Nanobody substitutions against a Rhodospirillales PAS domain-containing protein

The target is a PAS domain-containing protein from Rhodospirillales.

Target sequence: MVESSSDNQKNKASPRYITSRALLANCHPKIAEIFHYWNRKRGDRRMPSRSEIAPEDFVSHLPGILLVDVEGLDRNGVGIFRYRVVGTEEVALRGYDPTGRDVREGFFGPSLEDVIECYDYVRREGIFIYDPLEYETPDGRWRDESTIFLPLSEDGDTVSQIMVYSIKRDSKFTF

Starting nanobody, numbered sequentially along the chain: QVQLQESGGGLVQAGGSLRLSCAASGNTLSKYANGWYRQAPGKEREFVAAINPAGATIYADSVKGRFTISRDNAKNTVYLQMNSLKPEDTAVYYCASGFRYYWGQGTQVTVSS

Structure prediction before any mutation:
């Protein structure tokens, strides 16, 4: 939760997110693969359209894929996000299937406000985000997932969907 | 330090009800997703129910309609109301906070036929 919003706005200045090709220096190969795919499809545009994304081109990624629709803005100008596709490994890791739910209704992970802010940042800026991290748990173990958020647009400016891919960087540590 | 304390488990006949409680200290439960998981002997721990900061709830298909998760912010406590219990609900029930970040010690629920 970003409960210290004023403190965070005094510079949540530790943005762990990577928004450039620097992500390639130290990421899981499957993250690099889906990034290169998305990047190739967009060419010199900001984002590819959904129709340019063919799931048959990245079958091995599908278990870790989320597809989230942007359904407009709420009264505060924040995006309204809905789970449209949830990969089988994501369902297994969660223990439930949030497909079809609004993200505010279907996200039961560590921080709902952080997830909404992440999706909304991608929506507002129309750029990808790579989150290399994993945060350290109180028992000293890492969360072992890395996540990339890849926006899609039908008009080149408005983000209409966000394709998200998560993969474990190290699966030896579990609860 | 976050500590979670489950209570309310016990032995109950099929068709009966139990209410589990999970009292937390060291954090504010309403700021995080909180949930219930269970583990039967010889099986992997499985998801039962969760409630998120927005108050949304979600349930495993096997308990939907019979179990209700709720939260009392003033008592910093999450509940699992279990109705129409079946022998297959027999398990150790665990409370979790911050997704699966913190865990309680578990409380045994045994449903006899």
């Amino acid at each position: 939760m970003v409960e210290s919003s004023s403190d965070n706005q005094k510079n949540k200045a530790s943005p762990r997110y990577i928004t450039s090709r620097a992500l390639l220096a130290n990421c899981h190969p499957k993250i690099a693969e889906i990034f290169h795919y998305w990047n190739r499809k967009r060419g010199d545009r900001r984002m590819p359209s959904r129709s340019e994304i063919a799931p048959e081109d990245f079958v091995s990624h599908l278990p870790g894929i989320l597809l989230v629709d942007v359904e407009g803005l709420d009264r505060n100008g924040v995006g309204i996000f809905r789970y449209r596709v949830v990969g089988t490994e994501e369902v297994a890791l969660r223990g439930y299937d949030p497909t079809g739910r609004d993200v505010r209704e279907g996200f039961f992970g560590p921080s709902l406000e952080d997830v909404i802010e992440c999706y909304d940042y991608v929506r507002r800026e129309g750029i990808f985000i790579y989150d290399p991290l994993e945060y350290e748990t109180p028992d000293g173990r890492w969360r072992d997932e890395s996540t990339i958020f890849l926006p899609l647009s039908e008009d080149g400016d408005t983000v209409s969907q966000i394709m998200v891919y998560s993969i474990k960087r190290d699966s030896k540590f579990t609860f | 330090q976050v500590q979670l304390q489950e209570s309310g488990g016990g032995l109950v006949q099929a068709g009966g009800s139990l209410r589990l409680s999970c009292a937390a200290s060291g954090n504010t439960l309403s700021k995080y997703a909180n949930g219930w998981y269970r583990q039967a002997p010889g099986k992997e721990r499985e998801f039962v129910a969760a409630i998120n900061p927005a108050g949304a709830t979600i349930y495993a298909d096997s308990v939907k309609g019979r179990f209700t998760i709720s939260r009392d912010n003033a008592k910093n406590t999450v509940y699992l109301q279990m109705n129409s219990l079946k022998p297959e609900d027999t398990a150790v029930y665990y409370c979790a906070s911050g997704f699966r970040y913190y865990w309680g010690q578990g409380t045994q629920v045994t449903v006899s036929s």

All structures and effects here come from a computer model's assessment of the interface, and none is measured.

Mutant 1. Y32W+T57D changes two positions in the starting nanobody. Y32, in CDR1, only grazes target P110, while T57, in CDR2, hydrogen bonds through its backbone to target R101. The pair is predicted to improve binding, and this mutant becomes the template, the design that further substitutions are made on and compared with. W32 still only grazes P110, and D57 keeps the backbone bond. A negative charge near R101 could be favorable, but the contacts show no clear cause, and neither substitution can be credited alone.

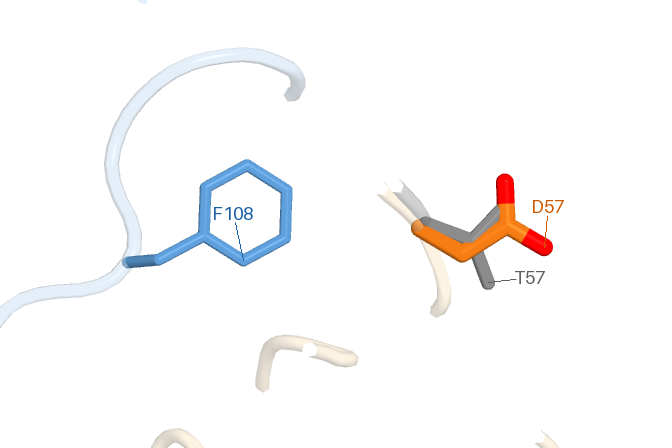
T57D near target F108, with the old side chain in gray, the new one in orange and the target in blue. Throughout, dashed lines are the polar contacts of just the one model drawn; only those that persist from model to model count as bonds in the text.

Mutant 2. G98R replaces a CDR3 glycine that makes only glancing contact with target P110. The result is a better predicted binder and takes over as the template. R98 has no consistent contact with the target, but nearby binder R100, already bonded to the backbone of target L93, gains a hydrogen bond to the backbone of R94. The benefit may therefore be indirect: replacing a flexible glycine could favor a loop shape that presents its neighbors better.

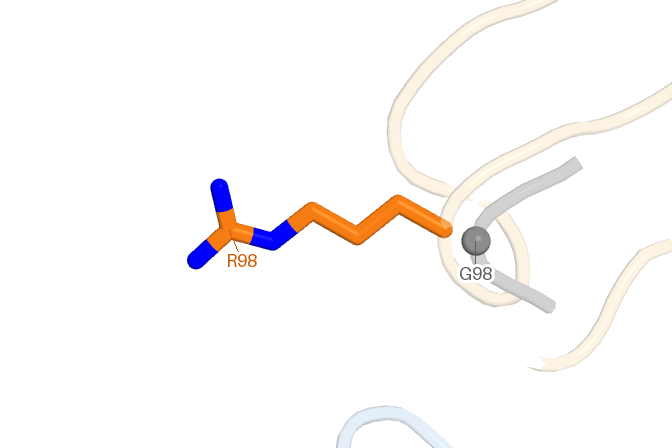
G98R, with no target residue close enough to be drawn.

Mutant 3. A56V adds two methyl groups to a CDR2 alanine that rests against target E105. This is expected to be a much weaker binder, so A56 stays. V56 reaches target F108 as well as E105, but the surrounding contacts change. Binder N52 trades its hydrogen bond to the backbone of target R104 for one to the backbone of E105, and framework F47 loses contact with target Y96. The branched side chain probably needs more room than the site offers and nudges the binder out of register.

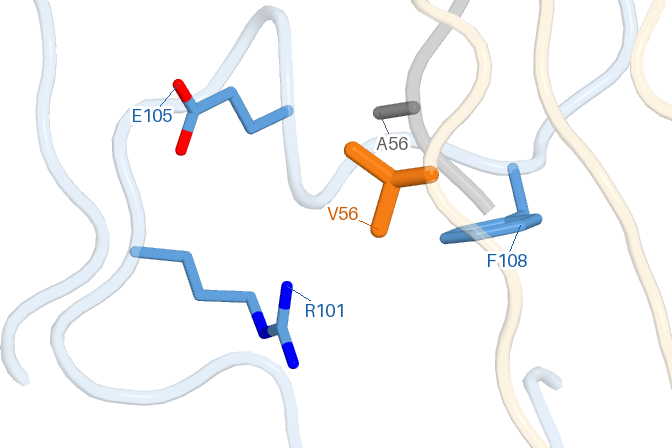
A56V with target R101, E105 and F108.

Mutant 4. R100F puts an aromatic ring in place of the CDR3 arginine that bonds to the backbone of target L93 and R94 and lies against F175. It is predicted to impair binding severely and is dropped. The nanobody adopts a different pose, with F100 against target R16 and T19. A rigid, nonpolar ring seems poorly suited to the original site beside polar backbone groups, and the new contacts belong to a less favorable way of docking.

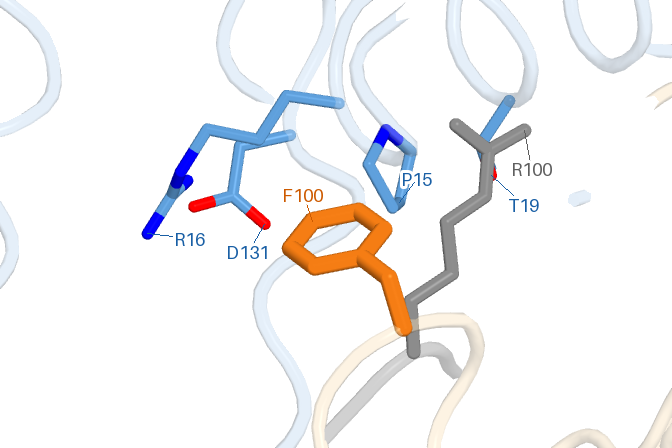
R100F with target P15, R16, T19 and D131, the old binder laid onto the new pose.

Mutant 5. A54I enlarges a CDR2 residue that just brushes target R104 and L112. The substitution is predicted to boost binding and joins Y32W, T57D and G98R in the template. I54 packs against R104, and elsewhere framework W103 gains a hydrogen bond to target D139. Arginine has a hydrocarbon stretch below its charged tip, which makes a reasonable partner for an aliphatic side chain. Isoleucine likely fills space that alanine leaves open.

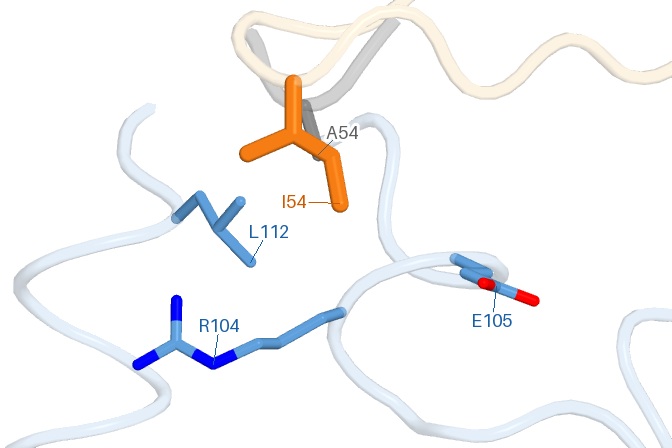
A54I with target R104, E105 and L112.

Mutant 6. A50L alters a CDR2 alanine that sits against target F108. This one is a poorer predicted binder, and the template keeps A50. L50 touches both Y96 and F108 on the target, and binder W32 now lies against target P110 and S111, so the loss comes despite added contact. Leucine suits aromatic neighbors chemically, which suggests the trouble is size: it may crowd the space that F108 occupies.

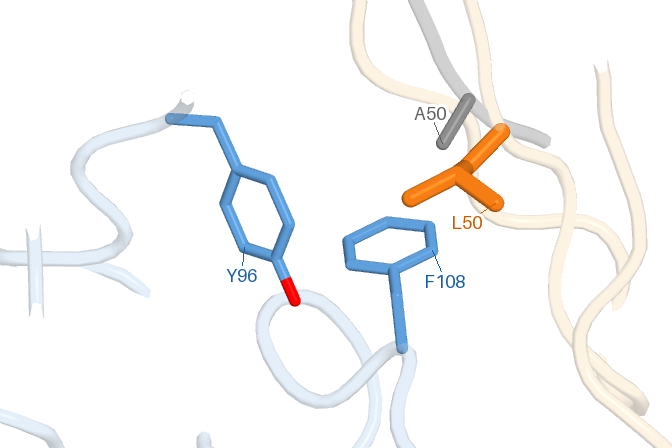
A50L with target Y96 and F108.

Mutant 7. A56N places a polar amide at the CDR2 position that rests on target E105. It is expected to hurt a great deal and is not kept. N56 still lies against E105 without gaining a hydrogen bond, and the bond from binder W103 to target D139 disappears. Since both a nonpolar valine and a polar asparagine fare badly, limited room is a likelier explanation than polarity.

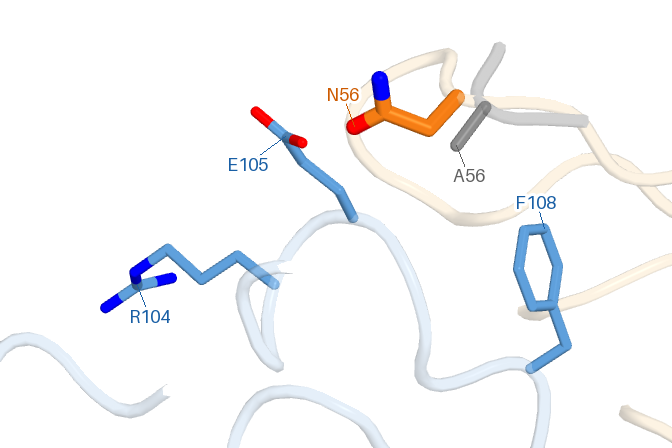
A56N with target R104, E105 and F108.

Mutant 8. R100Q shortens and neutralizes the CDR3 arginine, which in the current template bonds to the backbone of target L93 and R94 and packs against W142 and F175. Predicted binding is essentially unchanged, and the template retains R100. Q100 makes only light contact with target T137, R141 and W142. The arginine's hydrogen bonds thus look dispensable, perhaps because their loss is offset by removing a positive charge near the target's arginines. This also suggests that the phenylalanine in mutant 4 suffers from its shape or hydrophobicity more than from missing bonds.

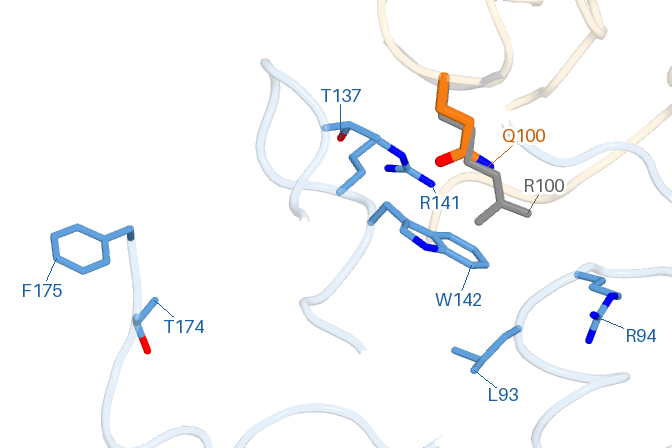
R100Q with target L93, R94, T137, R141, W142, T174 and F175.

Mutant 9. F99L swaps an aromatic side chain for an aliphatic one in CDR3, where F99 packs against target F108, G109, P110 and W142. The change is predicted to diminish binding sharply, so F99 remains. L99 holds on to F108 alone, the pose shifts, and the hydrogen bonds from binder R100 to target R94 and from binder W103 to target D139 are lost. Hydrophobicity is apparently not enough. A flat ring can lie along a glycine and proline surface while reaching a tryptophan, and leucine probably cannot span that patch.

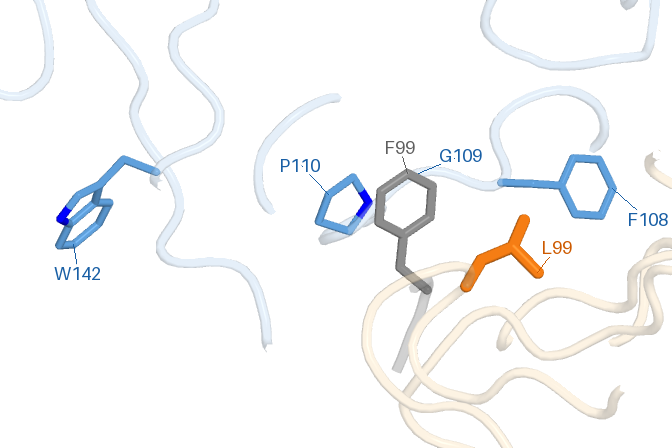
F99L with target F108, G109, P110 and W142.

Mutant 10. D57P+Y101M changes CDR2 and CDR3 together. D57 makes the backbone hydrogen bond to target R101, and Y101 lies across target Y135, T137 and P138. The double mutant is expected to be a far weaker binder, and neither substitution is carried forward. P57 loses the bond and only skims R101 and F108, while M101 keeps just P138. Binder W32 gains contact with target P110, but F99 loses F108 and W142, and W103 loses its bond to D139. Proline restricts the backbone and removes the negative charge, and methionine lacks tyrosine's flat face, so either or both could be responsible.

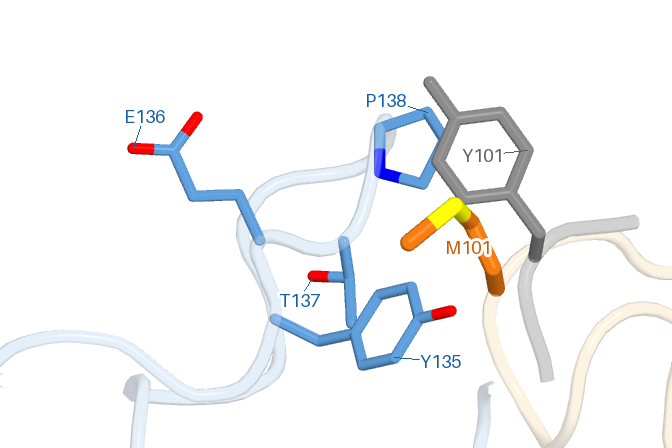
Y101M with target Y135, E136, T137 and P138.

Mutant 11. I54N+F99W replaces the CDR2 isoleucine that packs on target R104 and the CDR3 phenylalanine that covers target F108, G109, P110 and W142. Together they are predicted to impair binding greatly, and the template stands. The model finds no reliable placement for the nanobody, so there are no new contacts to interpret. Tryptophan may be too large for the F99 site, and asparagine gives up the nonpolar surface of I54, but their effects cannot be separated.

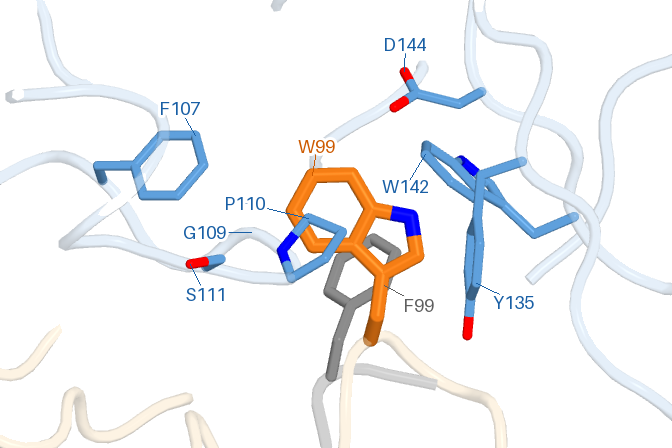
F99W laid onto the earlier design's pose, with target F107, G109, P110, S111, Y135, W142 and D144.

Mutant 12. F99R brings a positive charge to the CDR3 position that contacts target F108, G109, P110 and W142. It is a much poorer predicted binder and is set aside. The docking is too uncertain to assign contacts. A flexible, charged side chain is plausibly costly to bury against this largely nonpolar patch. Taken with F99L, the result points to a need for something close to phenylalanine in both shape and chemistry.

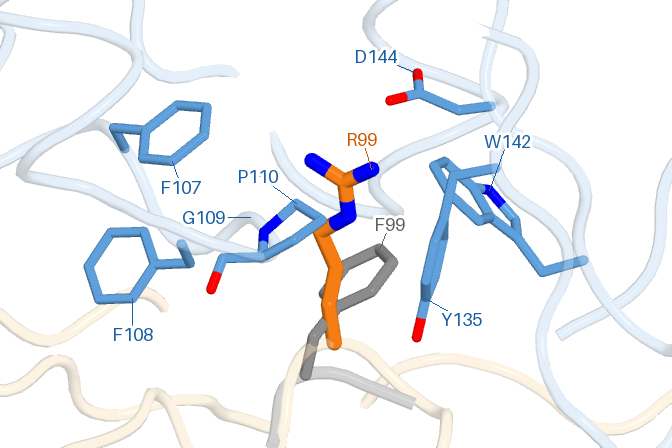
F99R laid onto the earlier design's pose, with target F107, F108, G109, P110, Y135, W142 and D144.

Mutant 13. Y101F removes the hydroxyl from the CDR3 tyrosine lying against target Y135, T137 and P138. This is expected to make little difference to binding, and Y101 stays in the template. F101 packs against target P110 in place of those partners. The hydroxyl appears unnecessary, and the ring seems able to find comparable packing nearby. That fits a preference for an aromatic residue, although methionine's poor showing cannot prove it because D57P came with it.

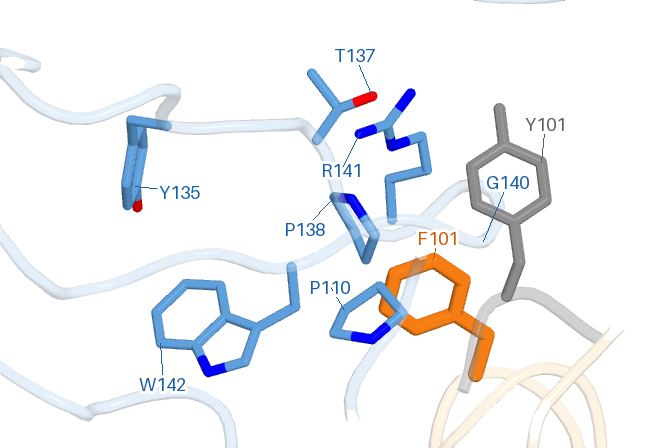
Y101F with target P110, Y135, T137, P138, G140, R141 and W142.

Mutant 14. A56S+R98A adds a hydroxyl to the CDR2 alanine beside target E105 and trims the CDR3 arginine, which has no lasting target contact. The combination is predicted to diminish binding heavily and is discarded. S56 still rests on E105, A98 has no consistent partner, and binder W32 gains contact with target P110. These contacts do not explain the loss. Position 56 may be intolerant even of serine, or R98 may matter to the loop's shape or charge in a way alanine cannot match.

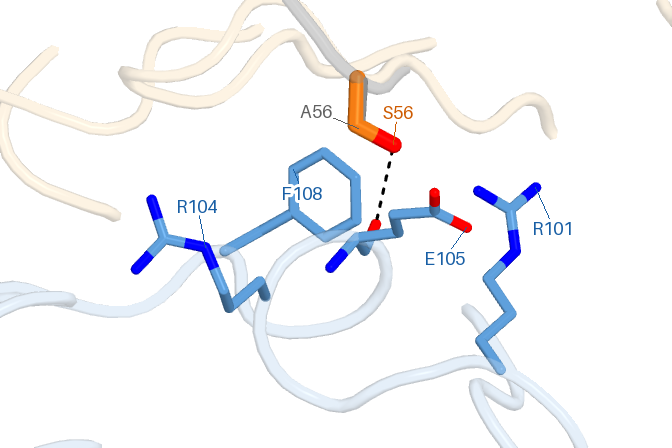
A56S with target R101, R104, E105 and F108.

Mutant 15. I51L moves a branch point in a CDR2 residue that has only marginal contact with target F108. Predicted binding stays about level, so the template keeps I51. L51 is just as marginal against F108, while binder I54 picks up contact with target L112. In nanobodies this side chain usually points into the fold and supports CDR2, a job that an aliphatic residue of the same size can presumably do equally well.

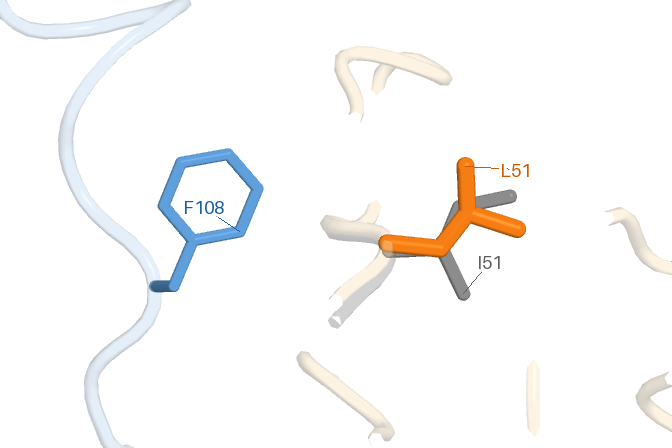
I51L with target F108.

Mutant 16. I51F puts an aromatic ring at the same position, where isoleucine scarcely reaches target F108. The mutant is expected to be a much weaker binder and is not adopted. No dependable pose emerges. Given that leucine is tolerated, the larger, stiffer ring may disturb the packing beneath CDR2 and displace the residues that do meet the target.

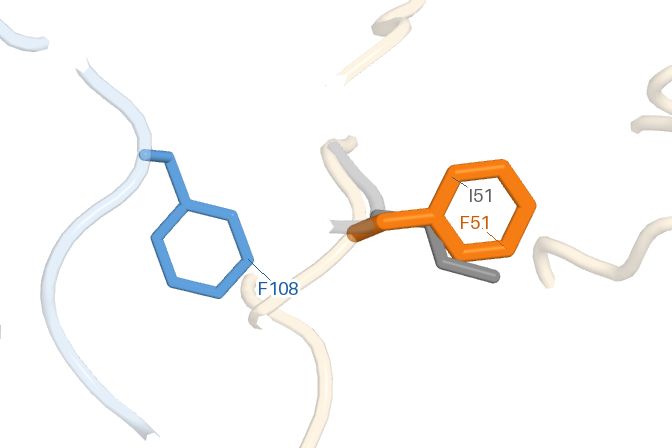
I51F laid onto the earlier design's pose, with target F108.

Mutant 17. A33Y introduces a large aromatic side chain in CDR1, where alanine packs against target F108. It is expected to hurt badly, and A33 is retained. Here too the model cannot settle on a binding pose. The likely reason echoes A50L: these two small residues leave room for the target's F108 ring, and a tyrosine would compete for that space.

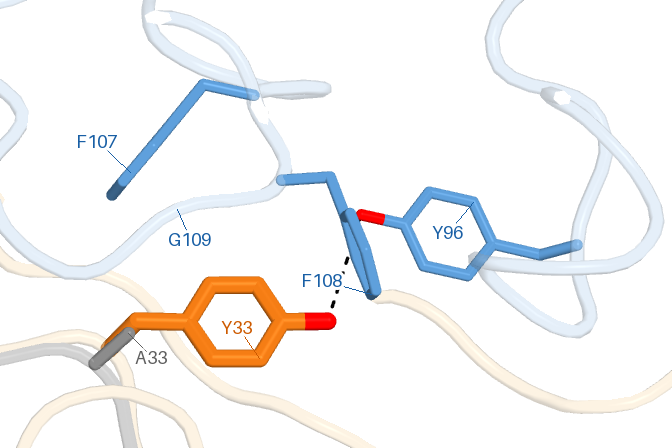
A33Y laid onto the earlier design's pose, with target Y96, F107, F108 and G109.

The best design overall is mutant 5, which carries Y32W+A54I+T57D+G98R. It is a far better predicted binder than the starting nanobody, and its interface is modelled with confidence.

Final sequence: QVQLQESGGGLVQAGGSLRLSCAASGNTLSKWANGWYRQAPGKEREFVAAINPIGADIYADSVKGRFTISRDNAKNTVYLQMNSLKPEDTAVYYCASRFRYYWGQGTQVTVSS

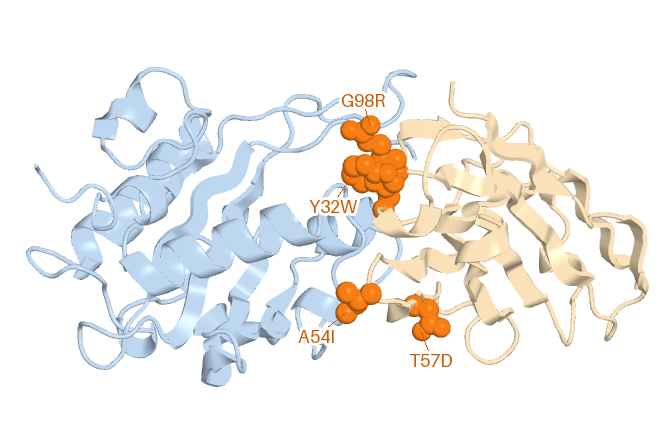
The whole final complex, with the target in pale blue, the binder in pale orange and the side chains that differ from the start as orange spheres.

The predictions favor a binder that makes room for target F108 and surrounds it with A33, A50, N52, I58 and F99. Alanine is preferred at 33 and 50, and also at 56 against target E105. N52 supplies hydrogen bonds to the backbone of target R104 and F107, and framework F47 covers target G95, Y96 and F175, though N52, F47 and I58 are untested by substitution. Position 99 wants phenylalanine across target F108, G109, P110 and W142. Added bulk is favored at 54, where isoleucine meets target R104.

There is more freedom at 100, which accepts a flexible polar arginine or glutamine, at 101, which takes tyrosine or phenylalanine, and at 51, which takes isoleucine or leucine. R98 and the W32 and D57 pair are worth keeping, although their contacts do not clearly account for the predicted gains. The predictions argue against larger side chains at 33, 50 and 56, phenylalanine at 51 or 100, and leucine or arginine at 99. Proline at 57, methionine at 101, asparagine at 54, tryptophan at 99, serine at 56 and alanine at 98 also call for caution, though each appears only in an unfavorable pair.